# A nanobody against D,D-heptose 1,7-bisphosphate phosphatase

Target, a bacterial D,D-heptose 1,7-bisphosphate phosphatase: MLPEKRRELVLPTHSSEKKLCVAFFDADNTLRETHSKKRSPHGRHDVLIYRHATDKLRAMSEAGWLLAIVSNQAGISLGYISEAEVEDAMQETLSQFAACGAIFGYYDFAEKYDENRKPGTEMAWRLERKLHQVKRKIDWQQSIMVGDAAWKKGNDLRPDGAPGDDHSDSDRLFAENIALKHPGFAFFHPRDFFGRQIS

Starting nanobody: QVQLQESGGGLVQAGGSLRLSCAASERISNLLSVGWYRQAPGKEREFVATIRGDGDTNYADSVKGRFTISRDNAKNTVYLQMNSLKPEDTAVYYCAAMRRTRRGIEFYWGQGTQVTVSS

A model of the two together, with the target as the first chain:
Amino acid sequence: MLPEKRRELVLPTHSSEKKLCVAFFDADNTLRETHSKKRSPHGRHDVLIYRHATDKLRAMSEAGWLLAIVSNQAGISLGYISEAEVEDAMQETLSQFAACGAIFGYYDFAEKYDENRKPGTEMAWRLERKLHQVKRKIDWQQSIMVGDAAWKKGNDLRPDGAPGDDHSDSDRLFAENIALKHPGFAFFHPRDFFGRQIS
Amino acid sequence: QVQLQESGGGLVQAGGSLRLSCAASERISNLLSVGWYRQAPGKEREFVATIRGDGDTNYADSVKGRFTISRDNAKNTVYLQMNSLKPEDTAVYYCAAMRRTRRGIEFYWGQGTQVTVSS
Repeated sequence: MLPEKRRELVLPTHSSEKKLCVAFFDADNTLRETHSKKRSPHGRHDVLIYRHATDKLRAMSEAGWLLAIVSNQAGISLGYISEAEVEDAMQETLSQFAACGAIFGYYDFAEKYDENRKPGTEMAWRLERKLHQVKRKIDWQQSIMVGDAAWKKGNDLRPDGAPGDDHSDSDRLFAENIALKHPGFAFFHPRDFFGRQIS
Repeated sequence: QVQLQESGGGLVQAGGSLRLSCAASERISNLLSVGWYRQAPGKEREFVATIRGDGDTNYADSVKGRFTISRDNAKNTVYLQMNSLKPEDTAVYYCAAMRRTRRGIEFYWGQGTQVTVSS
């Protein structure tokens, strides 16, 4: 069973009854790209998931991880895309992954430049509160964030010492802000986490 | 790299029992989880059971109450005790381990052991 709307929680089929490992994912350029070549998909037909991500995500689902999307979608408040189009694209993203056995039980997105927007951590705390309502806790020490906004060009160095080339650092800083409260929470770039596809 | 070696498969009558073993090349306390999966001919791989580093266990609904996963840290081995076996349990059983690395989370697989349950 998949979430039917933003912020609806569906527990993994094989989840622990005490603590849950959660993997938070950015959506665009982490899990999916677009047929249109735009950064964010405009509607269901524009969604193309990264097939190279599916095997690892399937295995994590089978091991009882909660897979969750947390996405910045300020295009909504700026008028570039409607909330309904963003919702439809999220639903399609979940559906394409589910067809490969990778089950996302939650998604959320920030519509504007406020506390919901990464690197702010409200989307993580909201999920935590929803899990508490169903008597589950997050195993923060083993939980992770994966996102392509990691090492900002002109500002950051990658872990190997190379200059950063990402447009933003919001996914890495989201994870670092969580780790201030919960040491052990880890961040990974999708090129490391999923590897790159070799044709 | 985590190497996993399964053993204990074989032929058994319906209603019988088998115990599968999975020996790991690393201390199982360093792994996020170790689990069992199975694949019957012509079917997709199916989750059976996992045990986490903290001892927490999870089971597929189809095996709850019949199968028990456990571990022995001193022997660096995870076990699957399979009771009340049915012909539907016939499959190749794979041990799998999940490990956190510097690059993320990696999944490692054994080569599998055949379990055949005759009616």

The site on the target includes a helical stretch from K56 to A63, the hydrophobic residues W65, I144, F188 and F193, and loops around H14 and Q142. Numbering runs sequentially along each chain rather than by an antibody scheme, and residues belong to the nanobody unless marked as the target's.

All structures and binding effects here are computed, not measured. Each trial mutates the template, the best design so far.

## CDR1 and CDR2

Problem: L31 in CDR1 makes no lasting contact with the target. Is L31F a predicted improvement over the template?

Solution: No, it is on par, and the template stays. F31 also finds no steady partner, which probably explains why the ring adds nothing.

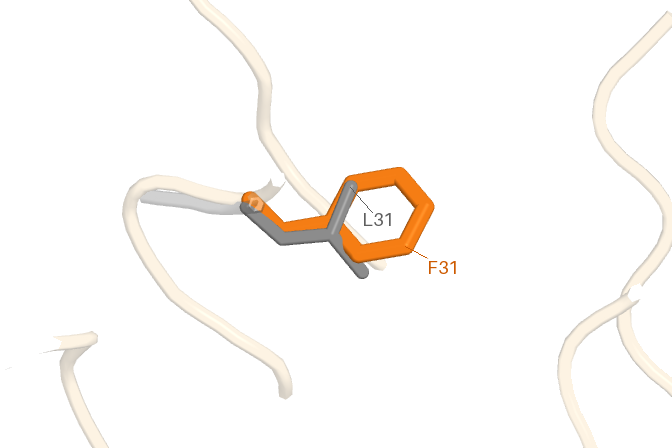
L31F, with no target residue close enough to draw; close-ups show old side chains in gray, new ones in orange and target residues in blue. In every panel, a dashed line is a polar contact in that particular model; the description keeps to bonds found in a majority of the models.

Problem: R52 in CDR2 forms a salt bridge with target D139. What outcome would you anticipate for R52Y?

Solution: A large predicted decline, with no reliable bound arrangement. Tyrosine cannot supply arginine's charge or flexible reach, and either loss may matter.

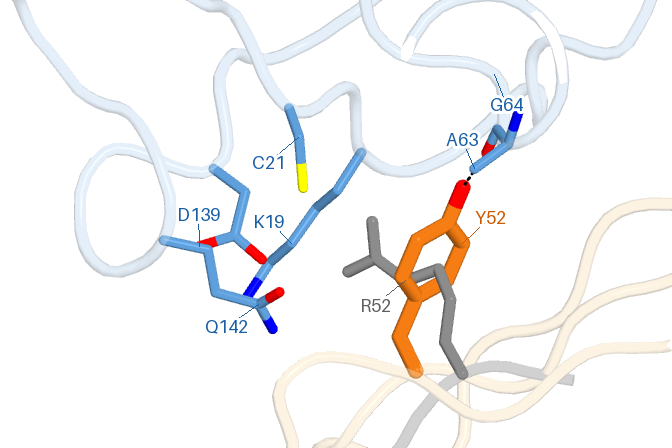
R52Y with target K19, A63, D139 and Q142.

## CDR3 beside the target helix

Problem: F107 rests against target A59. Does F107R give better predicted affinity than the template has?

Solution: No, much poorer. The nanobody shifts, and R107 only grazes target D55, A59 and E62. L32 leaves target Q142, and R45 loses its salt bridge to target E62. A charged side chain seems a poor substitute for a ring lying against alanine.

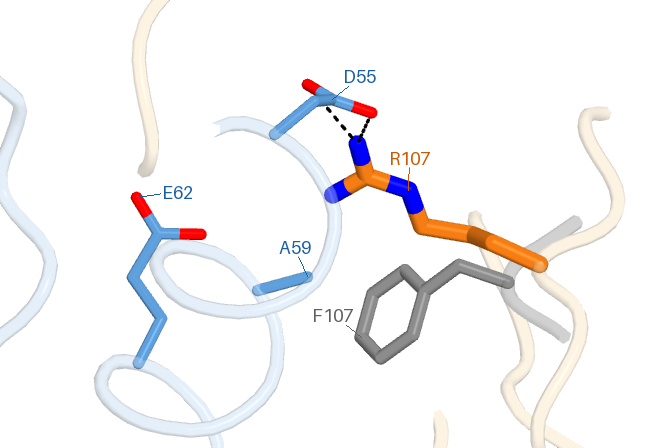
F107R with target D55, A59 and E62.

## CDR2 at the target's S16 loop, CDR3 at its aromatic patch

Problem: N58 in CDR2 brushes target H14, S15 and S16. Should N58D be expected to gain binding?

Solution: No, it is predicted to lose binding. D58 packs against target S16 and hydrogen bonds to its backbone, but the bridge from R52 to target D139 disappears. That loss may outweigh the local gain.

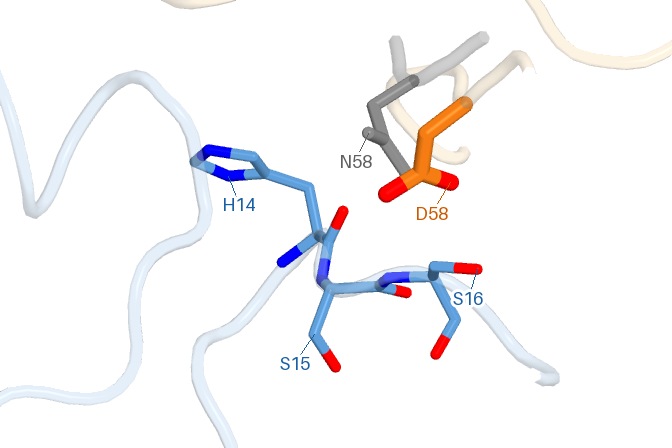
N58D with target H14, S15 and S16.

Problem: N58 skims the target's S16 loop. In CDR3, R100 hydrogen bonds to the backbone of target Q141, Q142 and G184, while G104 lightly touches target F188 and F193. Is N58Q+R100S+G104N a predicted improvement?

Solution: No, it is a step backward. Q58 meets target S16, and I105 reaches target F188. N104 lies against target F193 and hydrogen bonds to target K56 and the target's D192 backbone. However, S100 only grazes target F188, and R103 loses its backbone hydrogen bond with target F193. Losing R100's bonds is a plausible cost, though no mutation is isolated.

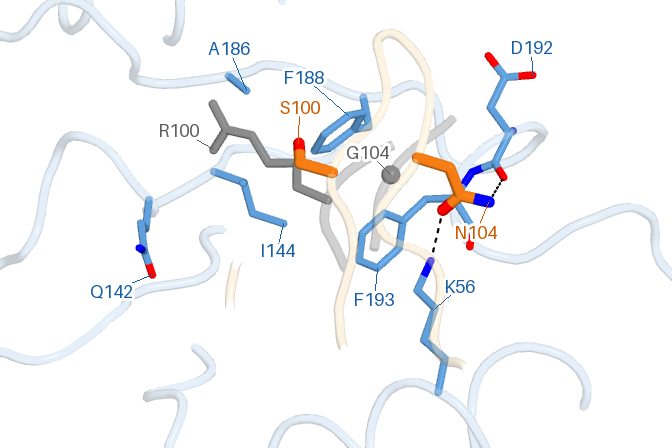
R100S+G104N with target K56, Q142, F188, D192 and F193.

Problem: G104 makes only glancing contact with target F188 and F193. What would you anticipate from G104A?

Solution: A predicted improvement, and G104A enters the template. A104 packs against target F193, although R103's backbone bond to that residue is lost. The methyl group probably fills space beside the ring and may also stiffen the loop.

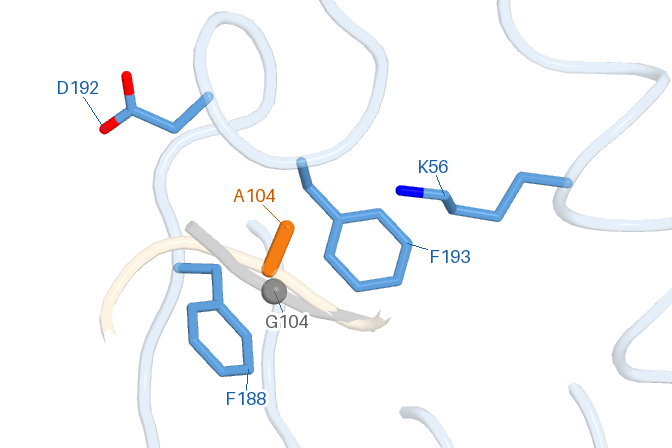
G104A with target K56, F188, D192 and F193.

Problem: D56 in CDR2 hydrogen bonds to target S16. Does D56S give better predicted affinity?

Solution: No, poorer, so D56 stays. S56 sits against target E17 instead, which apparently does not repay the lost hydrogen bond in this template.

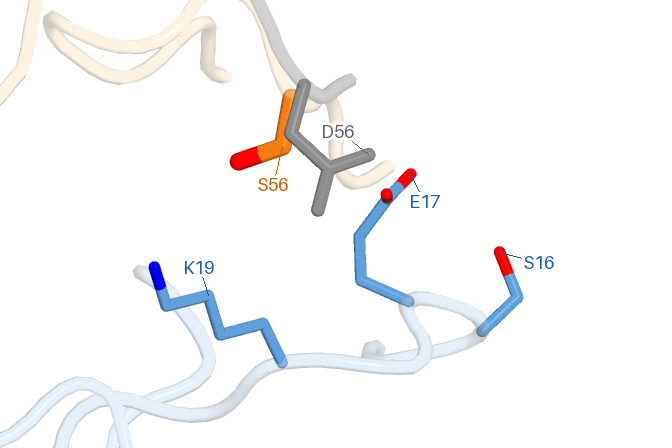
D56S with target S16, E17 and K19.

Problem: M98 lies against target W65, and R103 forms a salt bridge with target D192. I105 contacts target W65, I144 and F193, and its backbone hydrogen bonds to target K56. Should M98D+R103H+I105V be expected to gain binding?

Solution: No, predicted binding falls sharply, and no dependable complex emerges. Placing a charge beside tryptophan, removing a salt bridge and shortening a hydrophobic side chain could each contribute.

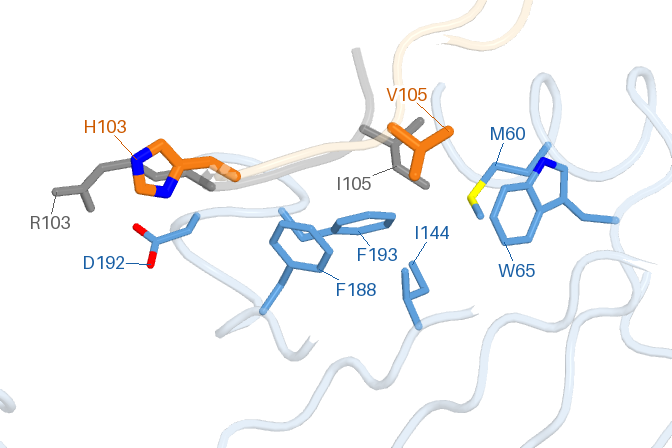
R103H+I105V with target W65, I144, D192 and F193.

## Small and polar residues of CDR2 and CDR1

Problem: G53 in CDR2 has no steady target partner. Is G53S a predicted improvement?

Solution: No, it is on par and is not kept. S53 hydrogen bonds to target Q142, but that bond may do little more than replace bonds to water.

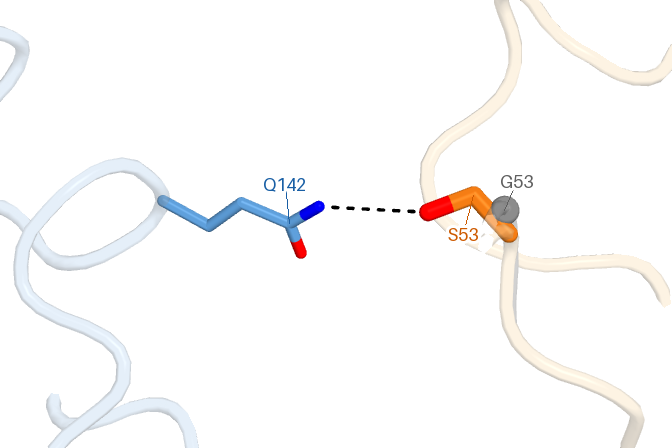
G53S with target Q142.

Problem: N30 in CDR1 makes no consistent target contact. What would you anticipate from N30S?

Solution: Essentially no predicted change, so the template stays. S30 does not engage the target either, which is the likely reason.

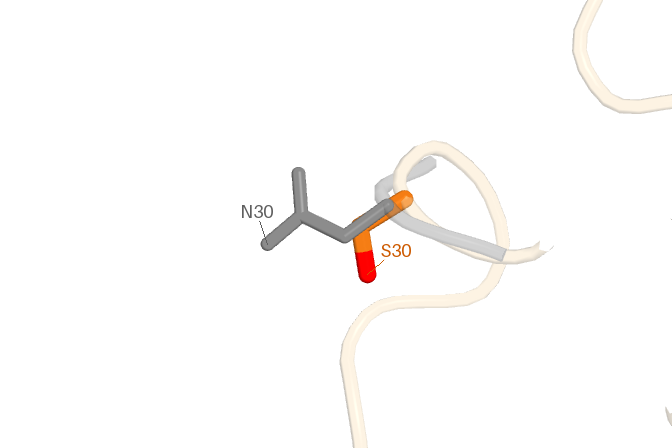
N30S, with no target residue near enough to show.

## CDR3 around target W65 and F193

Problem: D56 bonds to target S16, M98 contacts target W65, and A104 contacts target F193. Does D56S+M98F+A104F give better predicted affinity?

Solution: No, far poorer, and the nanobody cannot be placed reliably. D56S alone already hurts this template. The rings may add crowding, but their separate effects are unknown.

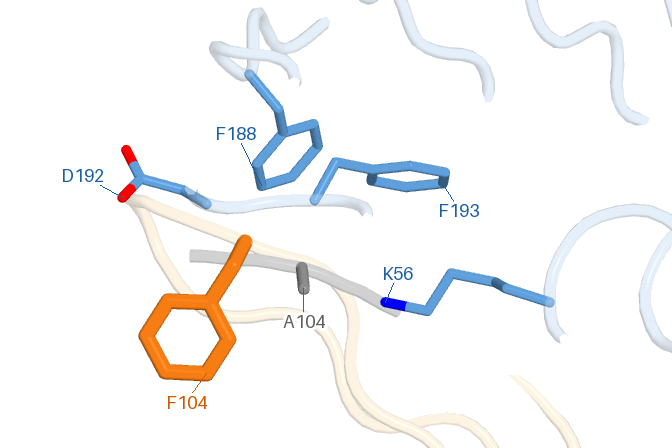
A104F with target K56, F188, D192 and F193.

Problem: I105 nestles among target W65, I144 and F193, its backbone bonded to target K56. Should I105L be expected to gain binding?

Solution: No, it loses predicted binding. L105 keeps those contacts and adds target M60, but E106 loses its salt bridge with target K56. Leucine's different branching may nudge its neighbor out of position.

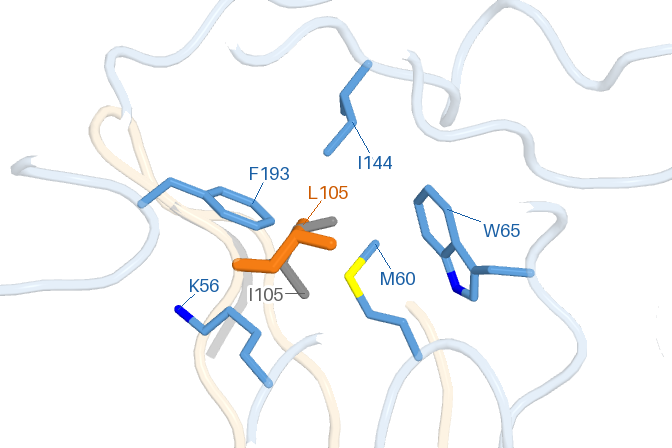
I105L with target K56, M60, W65, I144 and F193.

Problem: R52 pairs with target D139, I105 occupies the hydrophobic patch, and E106 pairs with target K56. Is R52F+I105E+E106Q a predicted improvement?

Solution: No, it is a large step backward, leaving no trustworthy structure. Removing both salt bridges while pushing a carboxylate onto a nonpolar surface is probably costly, though the blame cannot be divided.

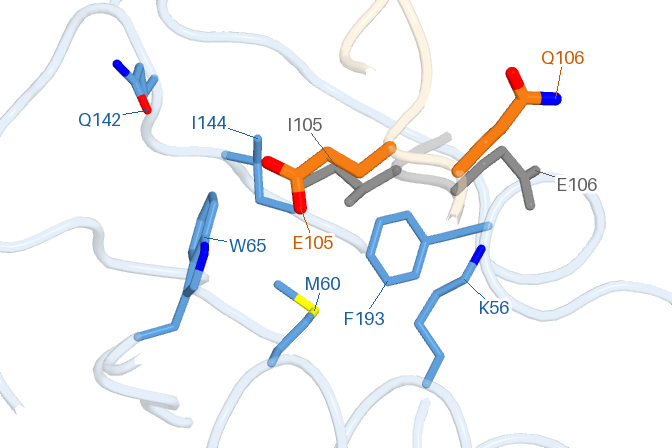
I105E+E106Q laid onto the template's pose, with target K56, W65, I144 and F193.

## CDR2 along target H14 and S16

Problem: G53 and CDR3's R99 lack steady target contacts. In this template, N58 lies against target H14 and hydrogen bonds to the target's S16 backbone. What would you anticipate from G53S+N58G+R99S?

Solution: A predicted improvement, and all three enter the template. S53 bonds to target Q142, G58 just brushes target H14, and S99 has no steady partner. R52 trades its salt bridge for hydrogen bonds to the backbone of target H14 and A63. D56 now packs against target S16, and D54 no longer sits near the like-charged target D139.

CDR2 appears to settle differently. Since G53S alone is neutral, the gain presumably needs at least one of the other mutations.

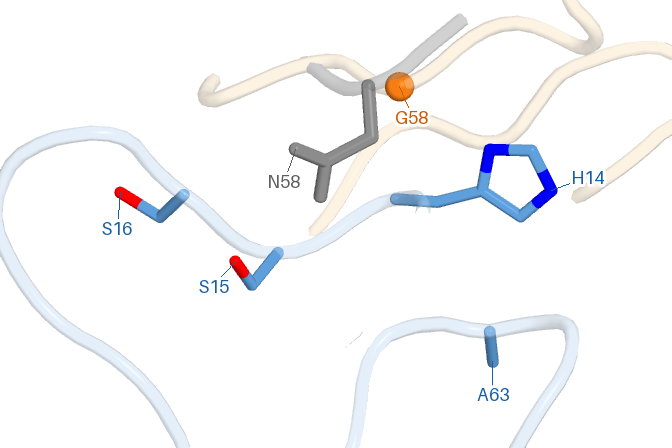
N58G with target H14, S15, S16 and A63.

Problem: D56 now both hydrogen bonds to and packs against target S16. Does D56S give better predicted affinity than this template has?

Solution: Yes, better, and it is kept. S56 scarcely touches target S16, so the contacts do not explain the gain. Because the same mutation hurts before G53S+N58G+R99S, its effect seems to depend on the surrounding loop.

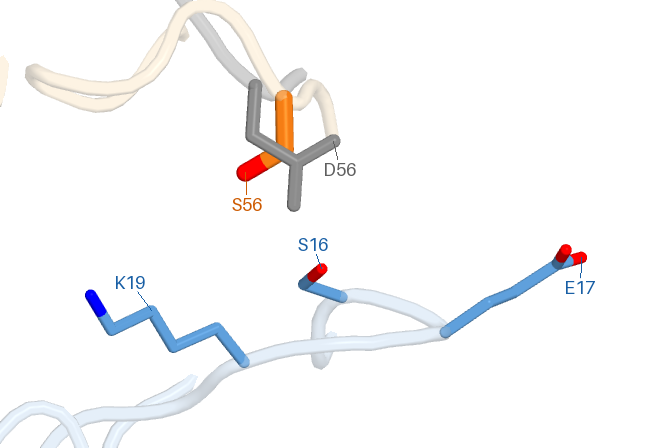
D56S beside target S16, E17 and K19.

## The whole interface

The best design carries G53S+D56S+N58G+R99S+G104A. It is predicted to bind far better than the starting nanobody, with a confidently modelled interface.

Its sequence: QVQLQESGGGLVQAGGSLRLSCAASERISNLLSVGWYRQAPGKEREFVATIRSDGSTGYADSVKGRFTISRDNAKNTVYLQMNSLKPEDTAVYYCAAMSRTRRAIEFYWGQGTQVTVSS

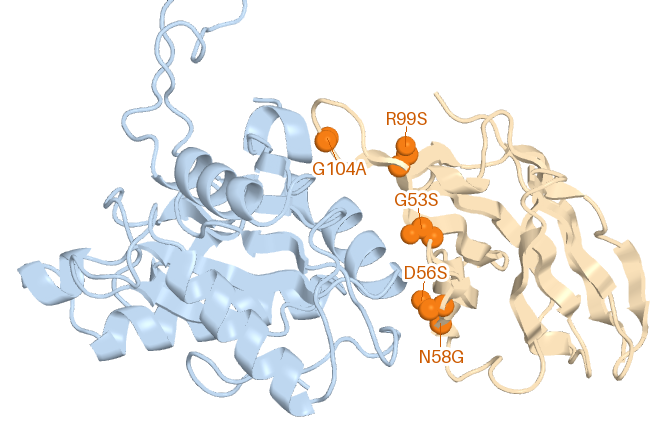
The final complex, with the target pale blue, the nanobody pale orange and mutated side chains as orange spheres.

The predictions favor a closely fitted, nonpolar CDR3 surface: M98 on target M60 and W65, a small A104 on target F193, I105 among target W65, I144 and F193, and F107 on target A59 and M60. Charged side chains surround it. R100 bonds to the target backbone, while R103, E106 and framework E44 pair with target D192, K56 and R58, respectively.

In CDR2, they favor arginine at 52 and small residues at 53, 56 and 58, with S56 helping only in the template carrying G53S+N58G+R99S. They disfavor tyrosine at 52, aspartate at 58, leucine at 105 and arginine at 107. Combined mutations also caution, less directly, against acidic residues at 98 or 105 and large rings at 98 or 104. A new contact deserves weighing against whatever it displaces elsewhere.